# Mutating a nanobody against a tail assembly chaperone

The target is a tail assembly chaperone: MSNVFTLDSLREETLRRYAPTKIELSDGSQVELKSVLKLKKKAREAVQEALKEIDNLDELAGDEDDEESDAELAEIVCEAIAKIIRLICTTPRKLLAELEHEDPQIQANLYTAVLTKWIGETQLGEAESSPA

The starting nanobody, numbered sequentially along its chain, is: QLQLVESGGGLVQPGGSLRLSCEASGFTFGLNFMYWYRQAPGKQRELVAFISALNLTDYADSVKGRFTISRDNAKNTVYLQMNSLRPEDTAIYYCAKLNPDSPLLRSYWGKGTPVTVSS

Predicted complex (target, then binder):
């Protein structure tokens, strides 16, 4: 009897799904990453293609693991994620500058952390996003 | 058909260890963008750990230093080694893999494996 959802609760849940992911930078300012629900079709397709580049990385490498190959793969990952950031972030140059690092492995980790946060927000919908 | 099957959950005392496994089958993708999430009763699902290309990993602050994600591509399996378990780690643990073909970037999910940390 008392488990009624209010209209305000339903409105807030809906708005949260469309809300941007916010990332606080070192200077205390925030950048915003658009919800996937706010991307137009061409932008979503470009994001999907960049994600596939990362997912297929082992096929592209093909060879043994060595330091030169690892650095090249880290650069490929960073380029793919940078494409995604430019499509989803309202201030991409500011975010990308914050994520720069001399060590390509550390830079790839920083980029991946941002991407994972954004993907994680997509997977954690406010209600009813549980697995089957 | 694409499937993720988790195993290794159970009842364990505080301070104990468990290793969860997630066996993937039917994928044309590698084991990149693999995630462990957990959901405790009455709480929202939270990200626990992930593994991606170049063995890039990250962890929730609440588990950092105690949990380790890893993978064995030959076995199509991702692992979560959970050490120094605490009662607040009690949850159903889910394996997930990002589906890059989903227009809304949804994931494939396993059915979950329950973990209970209790005296």
């Amino acid at each position: 009897m008392s488990n009624v959802f209010t209209l305000d609760s339903l409105r807030e849940e809906t708005l949260r799904r469309y809300a941007p992911t916010k990332i606080e930078l070192s200077d205390g300012s925030q950048v915003e990453l658009k919800s996937v629900l706010k991307l137009k079709k061409k932008a979503r397709e470009a994001v999907q293609e960049a994600l596939k580049e990362i997912d297929n990385l082992d096929e592209l490498a093909g060879d043994e693991d060595d330091e030169e190959s690892d650095a090249e793969l880290a650069e490929i990952v960073c380029e793919a994620i940078a494409k995604i950031i430019r499509l989803i972030c309202t201030t991409p140059r500011k975010l990308l500058a914050e994520l720069e690092h001399e060590d390509p492995q550390i830079q790839a980790n920083l980029y991946t952390a941002v991407l994972t946060k954004w993907i994680g927000e997509t997977q954690l919908g406010e209600a009813e996003s549980s697995p089957a | 058909q694409l499937q993720l099957v988790e195993s290794g959950g159970g009842l364990v005392q505080p301070g104990g260890s468990l290793r969860l496994s997630c066996e993937a089958s039917g994928f044309t993708f590698g084991l990149n963008f693999m995630y462990w999430y957990r959901q405790a009763p009455g709480k929202q699902r939270e990200l626990v750990a992930f593994i991606s290309a170049l063995n890039l990993t990250d962890y929730a602050d609440s588990v950092k230093g105690r949990f380790t994600i890893s993978r064995d591509n030959a076995k199509n399996t991702v692992y979560l080694q959970m050490n120094s378990l605490r009662p607040e780690d009690t949850a159903i643990y889910y394996c997930a893999k990002l589906n890059p073909d989903s227009p809304l970037l949804r994931s494939y999910w396993g059915k979950g494996t329950p973990v209970t940390v209790s005296s």

None of these binders has been made or tested, so every structure and binding effect here is a prediction.

## 1. What does Arg106→Tyr do in CDR3?

It brings a predicted gain and becomes the baseline. The arginine sits near the target's Arg17, whereas the tyrosine just brushes the target's Gln123 and Leu124. With so little new contact, the benefit probably comes from removing repulsion between positive charges.

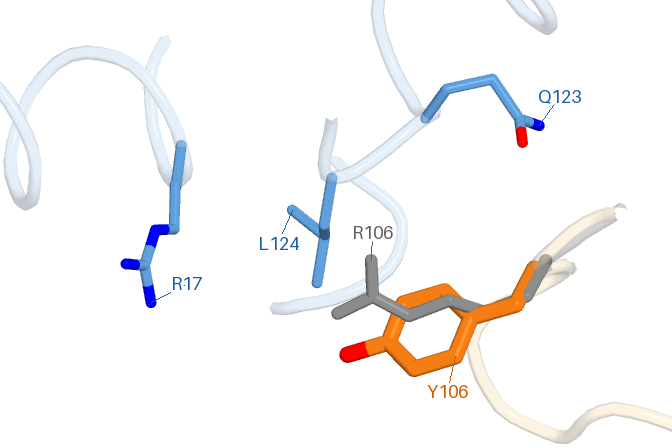
Arg106→Tyr, with the old side chain gray, the new one orange, and target residues Arg17, Gln123 and Leu124 blue. The close-ups each come from a single predicted structure, whose polar contacts are dashed; some don't hold up in repeat predictions, and the text doesn't count them.

## 2. How does Phe29→Ser fare in CDR1?

Predicted binding is about the same, so the baseline stays. Both side chains only graze the target's Asp55, suggesting that the aromatic ring adds little to the interface.

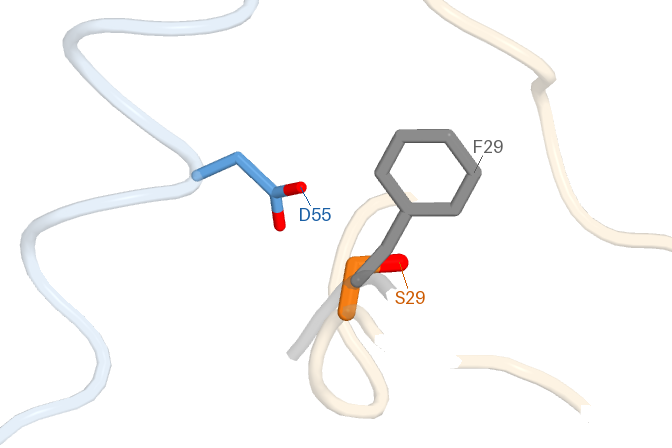
Phe29→Ser with the target's Asp55.

## 3. What if Phe50→Tyr in CDR2 accompanies Leu105→Lys in CDR3?

The predicted loss is large. In the baseline, Phe50 rests on the target's Thr112 and Thr116, and Leu105 on its Val36, Leu51 and Trp118. The mutant cannot be placed reliably on the target. Burying a charged lysine among hydrophobic residues is a plausible cause, but neither mutation is tried alone.

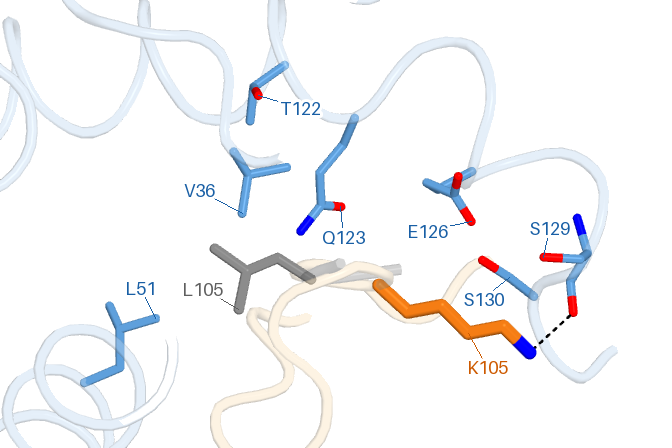
Leu105→Lys with target residues including Val36, Leu51 and Gln123.

## 4. What follows from Asn32→Asp in CDR1?

This mutant shows a predicted loss. Asparagine hydrogen-bonds to the target backbone at Ile54 and Asp55. Aspartate bonds to the target backbone at Asn56 instead, but brings its negative charge near the target's Asp55 and Asp58, which likely repel it.

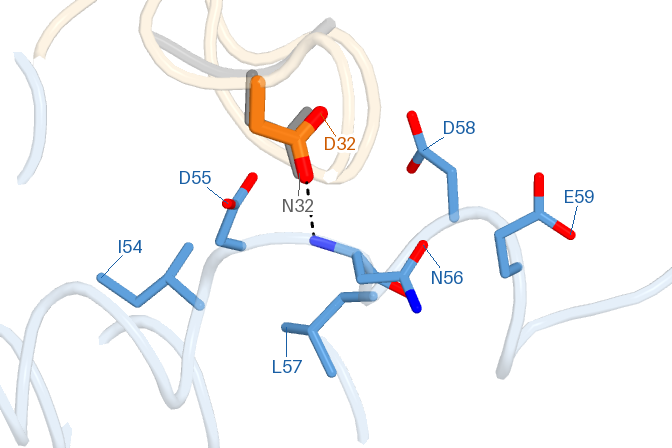
Asn32→Asp with the target stretch from Ile54 to Glu59.

## 5. Does Leu104→Gly in CDR3 change anything?

The prediction hardly moves, and leucine stays. Its packing against the target's Leu37 fades to a light touch on Val36 and Leu37. New contacts elsewhere, including binder Pro103 against target Arg44, may compensate.

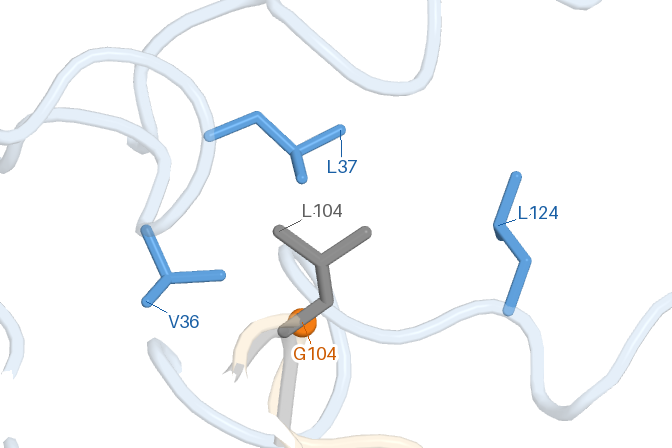
Leu104→Gly with the target's Val36, Leu37 and Leu124.

## 6. What about Ser102→Val in the same loop?

A large predicted loss follows. Both residues hydrogen-bond to the target's Gln48 through their backbone, so that contact does not explain it. However, binder Asp101 loses its own bond to Gln48, and binder Phe33 leaves the target's Leu115 and Ile119. Valine, branched close to the backbone, may distort the loop.

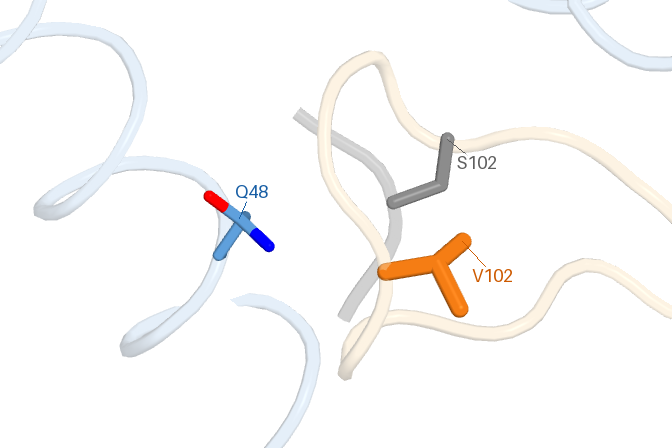
Ser102→Val with the target's Gln48.

## 7. How does CDR3 take Ser107→Asp?

The result is a large predicted loss. Serine's hydrogen bond to the target's Gln123 gives way to a bond between the backbones of binder Asp107 and target Glu128. This end of the target is acidic and may disfavor another negative charge.

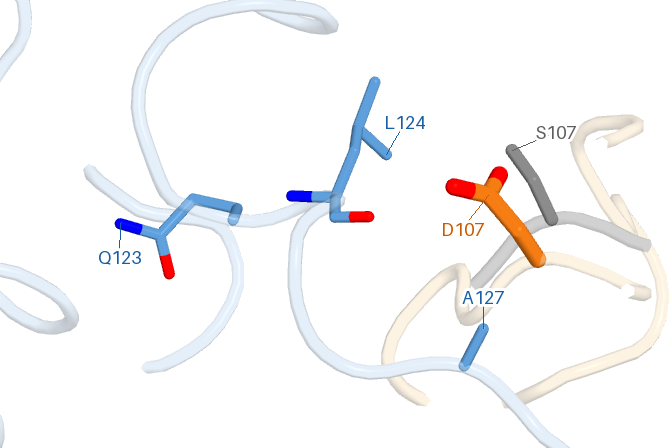
Ser107→Asp with the target's Gln123, Leu124 and Ala127.

## 8. What happens with Pro100→Ile in CDR3?

A predicted gain makes this mutant the baseline, with Tyr106 retained. Isoleucine keeps proline's backbone hydrogen bond to the target's Gln48 and its packing on Lys52, while also reaching the target's Leu51 and Asp55. The larger hydrophobic side chain seems to cover this helix face more fully.

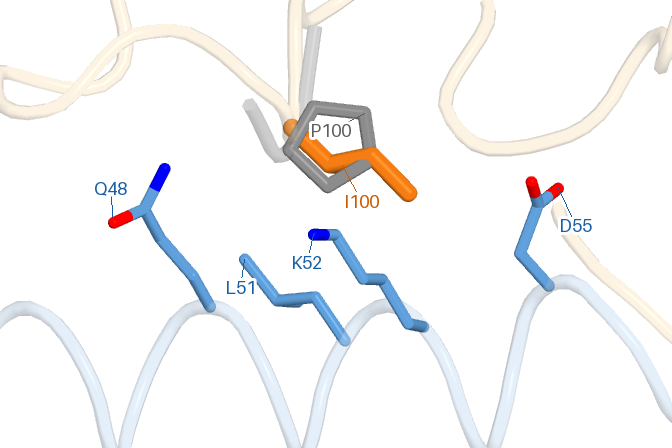
Pro100→Ile with the target's Gln48, Leu51, Lys52 and Asp55.

## 9. Where does Leu56→Gln in CDR2 lead?

It leads to a predicted loss. Leucine lies against the target's Val77, Ala108, Asn109 and Thr112. Glutamine keeps the last two and hydrogen-bonds to the Asn109 backbone, but gives up Val77 and Ala108. The polar bond apparently cannot repay the lost hydrophobic packing.

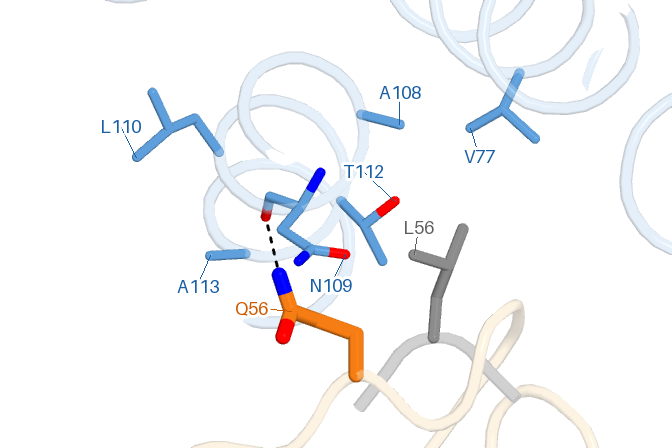
Leu56→Gln with target residues including Val77, Ala108, Asn109 and Thr112.

## 10. What is the effect of Phe33→His in CDR1?

The mutant suffers a large predicted loss. Phenylalanine presses against the target's Leu51, Ile54 and Asp55. With histidine the binder shifts, the ring only skims the target's Thr112 and Thr116, and binder Asn32 loses its hydrogen bonds to Asp55. A smaller, more polar ring probably anchors this largely hydrophobic patch poorly.

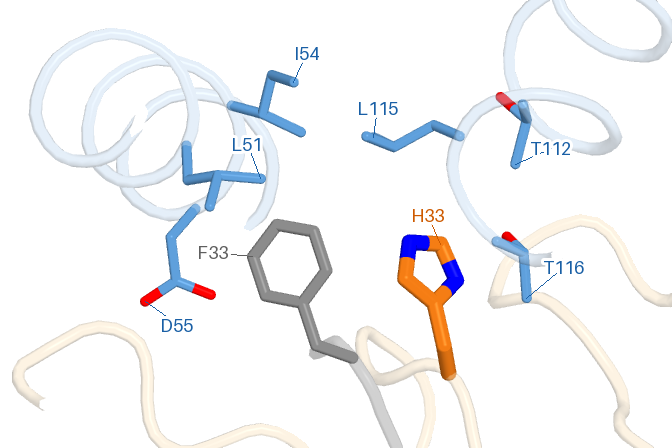
Phe33→His with target residues including Leu51, Ile54, Thr112 and Thr116.

## 11. How do Leu105→Gly and Tyr106→Lys fare together in CDR3?

They produce a large predicted loss. Baseline Leu105 nestles against the target's Val36, Leu51 and Trp118, and Tyr106 now lies on its Leu124 and Glu126. No trustworthy bound arrangement emerges for the mutant. Glycine removes a hydrophobic side chain and lysine restores a positive charge, so either or both could be responsible.

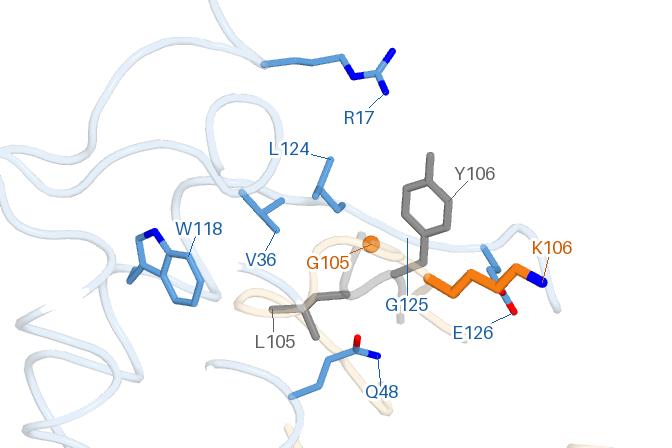
Leu105→Gly and Tyr106→Lys laid onto the baseline's pose, with target residues including Arg17, Val36, Trp118 and Glu126.

## 12. What comes of Gly30→Ser in CDR1 with Ser52→Met in CDR2?

The pair gives a predicted gain, and both join the baseline. Ser30 hydrogen-bonds to the target's Asp55, where glycine has no lasting contact. Ser52 scarcely reaches the target's Ile54, while the longer methionine settles against both Ile54 and Thr112. Each addition looks useful, but their contributions cannot be separated.

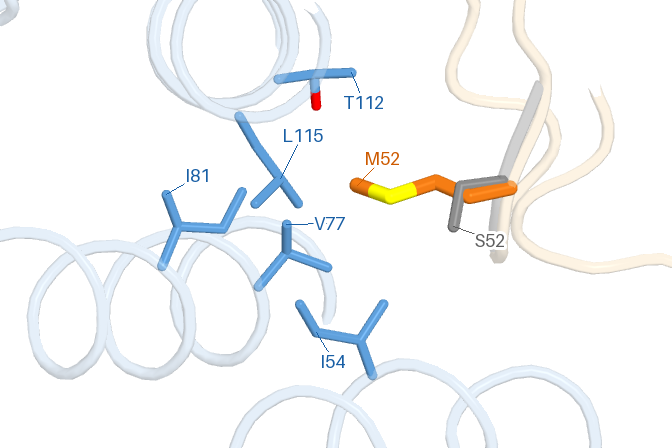
Ser52→Met with the target's Ile54, Val77, Ile81, Thr112 and Leu115.

## 13. And Leu54→Ala in CDR2 with Ser107→Glu in CDR3?

Here there is a predicted loss. Binder Leu54 touches the target's Leu57 and Leu73 and makes a backbone hydrogen bond to its Asp58; alanine holds none of these. Glu107 leans on the target's Gln123, whereas serine now only brushes its Glu126. Lost packing, added negative charge or both may be to blame.

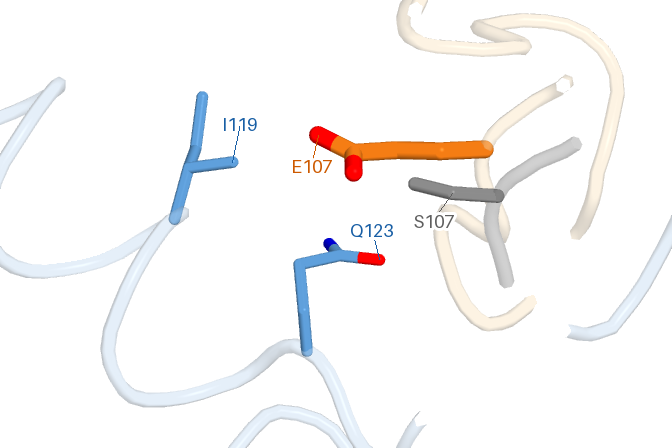
Ser107→Glu with the target's Ile119 and Gln123.

## 14. What does Ser102→Asp do in CDR3?

Predicted binding holds roughly level, and serine stays. The backbone hydrogen bond to the target's Gln48 persists, as does the one from binder Asp101. Set beside the valine mutant, this suggests the loop accepts small polar side chains here, even charged ones.

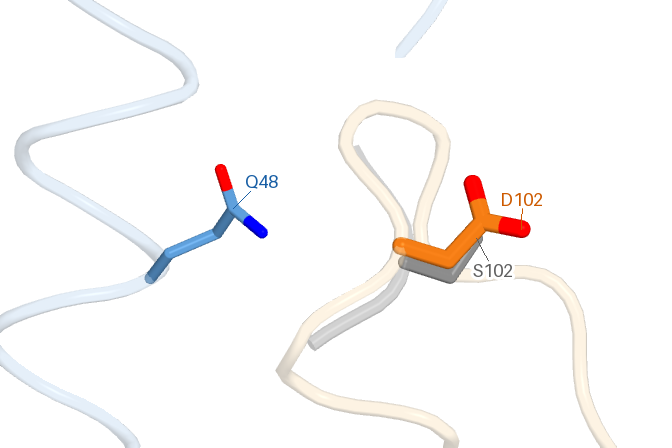
Ser102→Asp with the target's Gln48.

## 15. How does Leu104→Asp in CDR3 compare?

There is no clear predicted change, so the baseline stands. Leucine now contacts the target's Leu37 and Arg44. Aspartate keeps the Leu37 contact and forms a salt bridge with Arg44, whose benefit may be offset by the cost of stripping water from the charges.

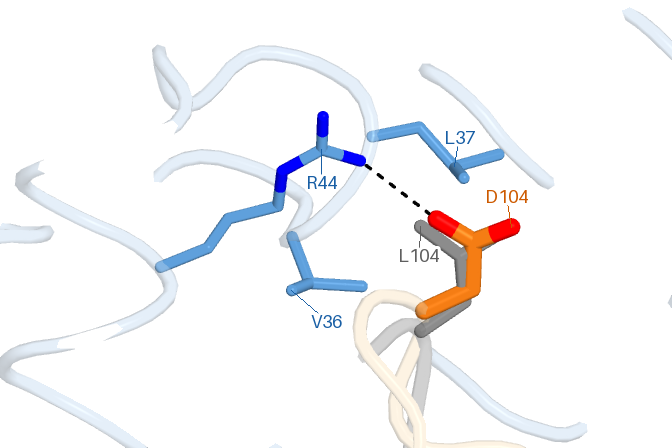
Leu104→Asp with the target's Val36, Leu37 and Arg44.

## 16. What happens with Thr28→Ile in CDR1?

The prediction is essentially unchanged, and threonine stays. Neither residue keeps contact with the target, which likely explains the indifference.

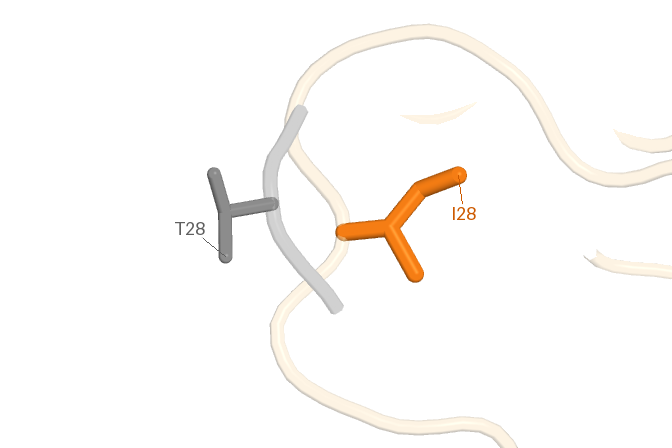
Thr28→Ile, with no target residue near enough to draw.

## What does this target want from a binder?

The best design carries Gly30→Ser, Ser52→Met, Pro100→Ile and Arg106→Tyr, for a large predicted gain over the start and a confidently modelled interface: QLQLVESGGGLVQPGGSLRLSCEASGFTFSLNFMYWYRQAPGKQRELVAFIMALNLTDYADSVKGRFTISRDNAKNTVYLQMNSLRPEDTAIYYCAKLNIDSPLLYSYWGKGTPVTVSS

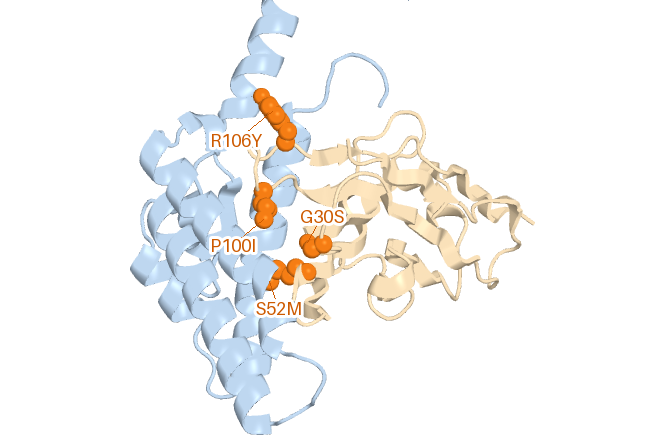
The final complex, with the target pale blue, the binder pale orange and the mutated side chains as orange spheres.

The predictions favor hydrophobic side chains against the target's helices. Binder Phe33 and Ile100 cover the face around target Leu51, and binder Leu56 meets target Val77 and Ala108. The binder's Phe50, Met52, Leu54 and Leu105 extend this packing, though their importance is inferred only from contacts and paired mutations.

Around that core, the models favor neutral hydrogen-bond donors, binder Ser30 and Asn32, facing target Asp55. They also favor a CDR3 shape that lets the backbone of residues 100 to 102 bond to target Gln48, with a small polar residue at 102. Uncharged tyrosine suits binder position 106, while 28, 29 and 104 tolerate the replacements tried.

The predictions argue against negative charge at binder positions 32 and 107, positive charge at 106, valine at 102, and smaller or more polar side chains in the hydrophobic core.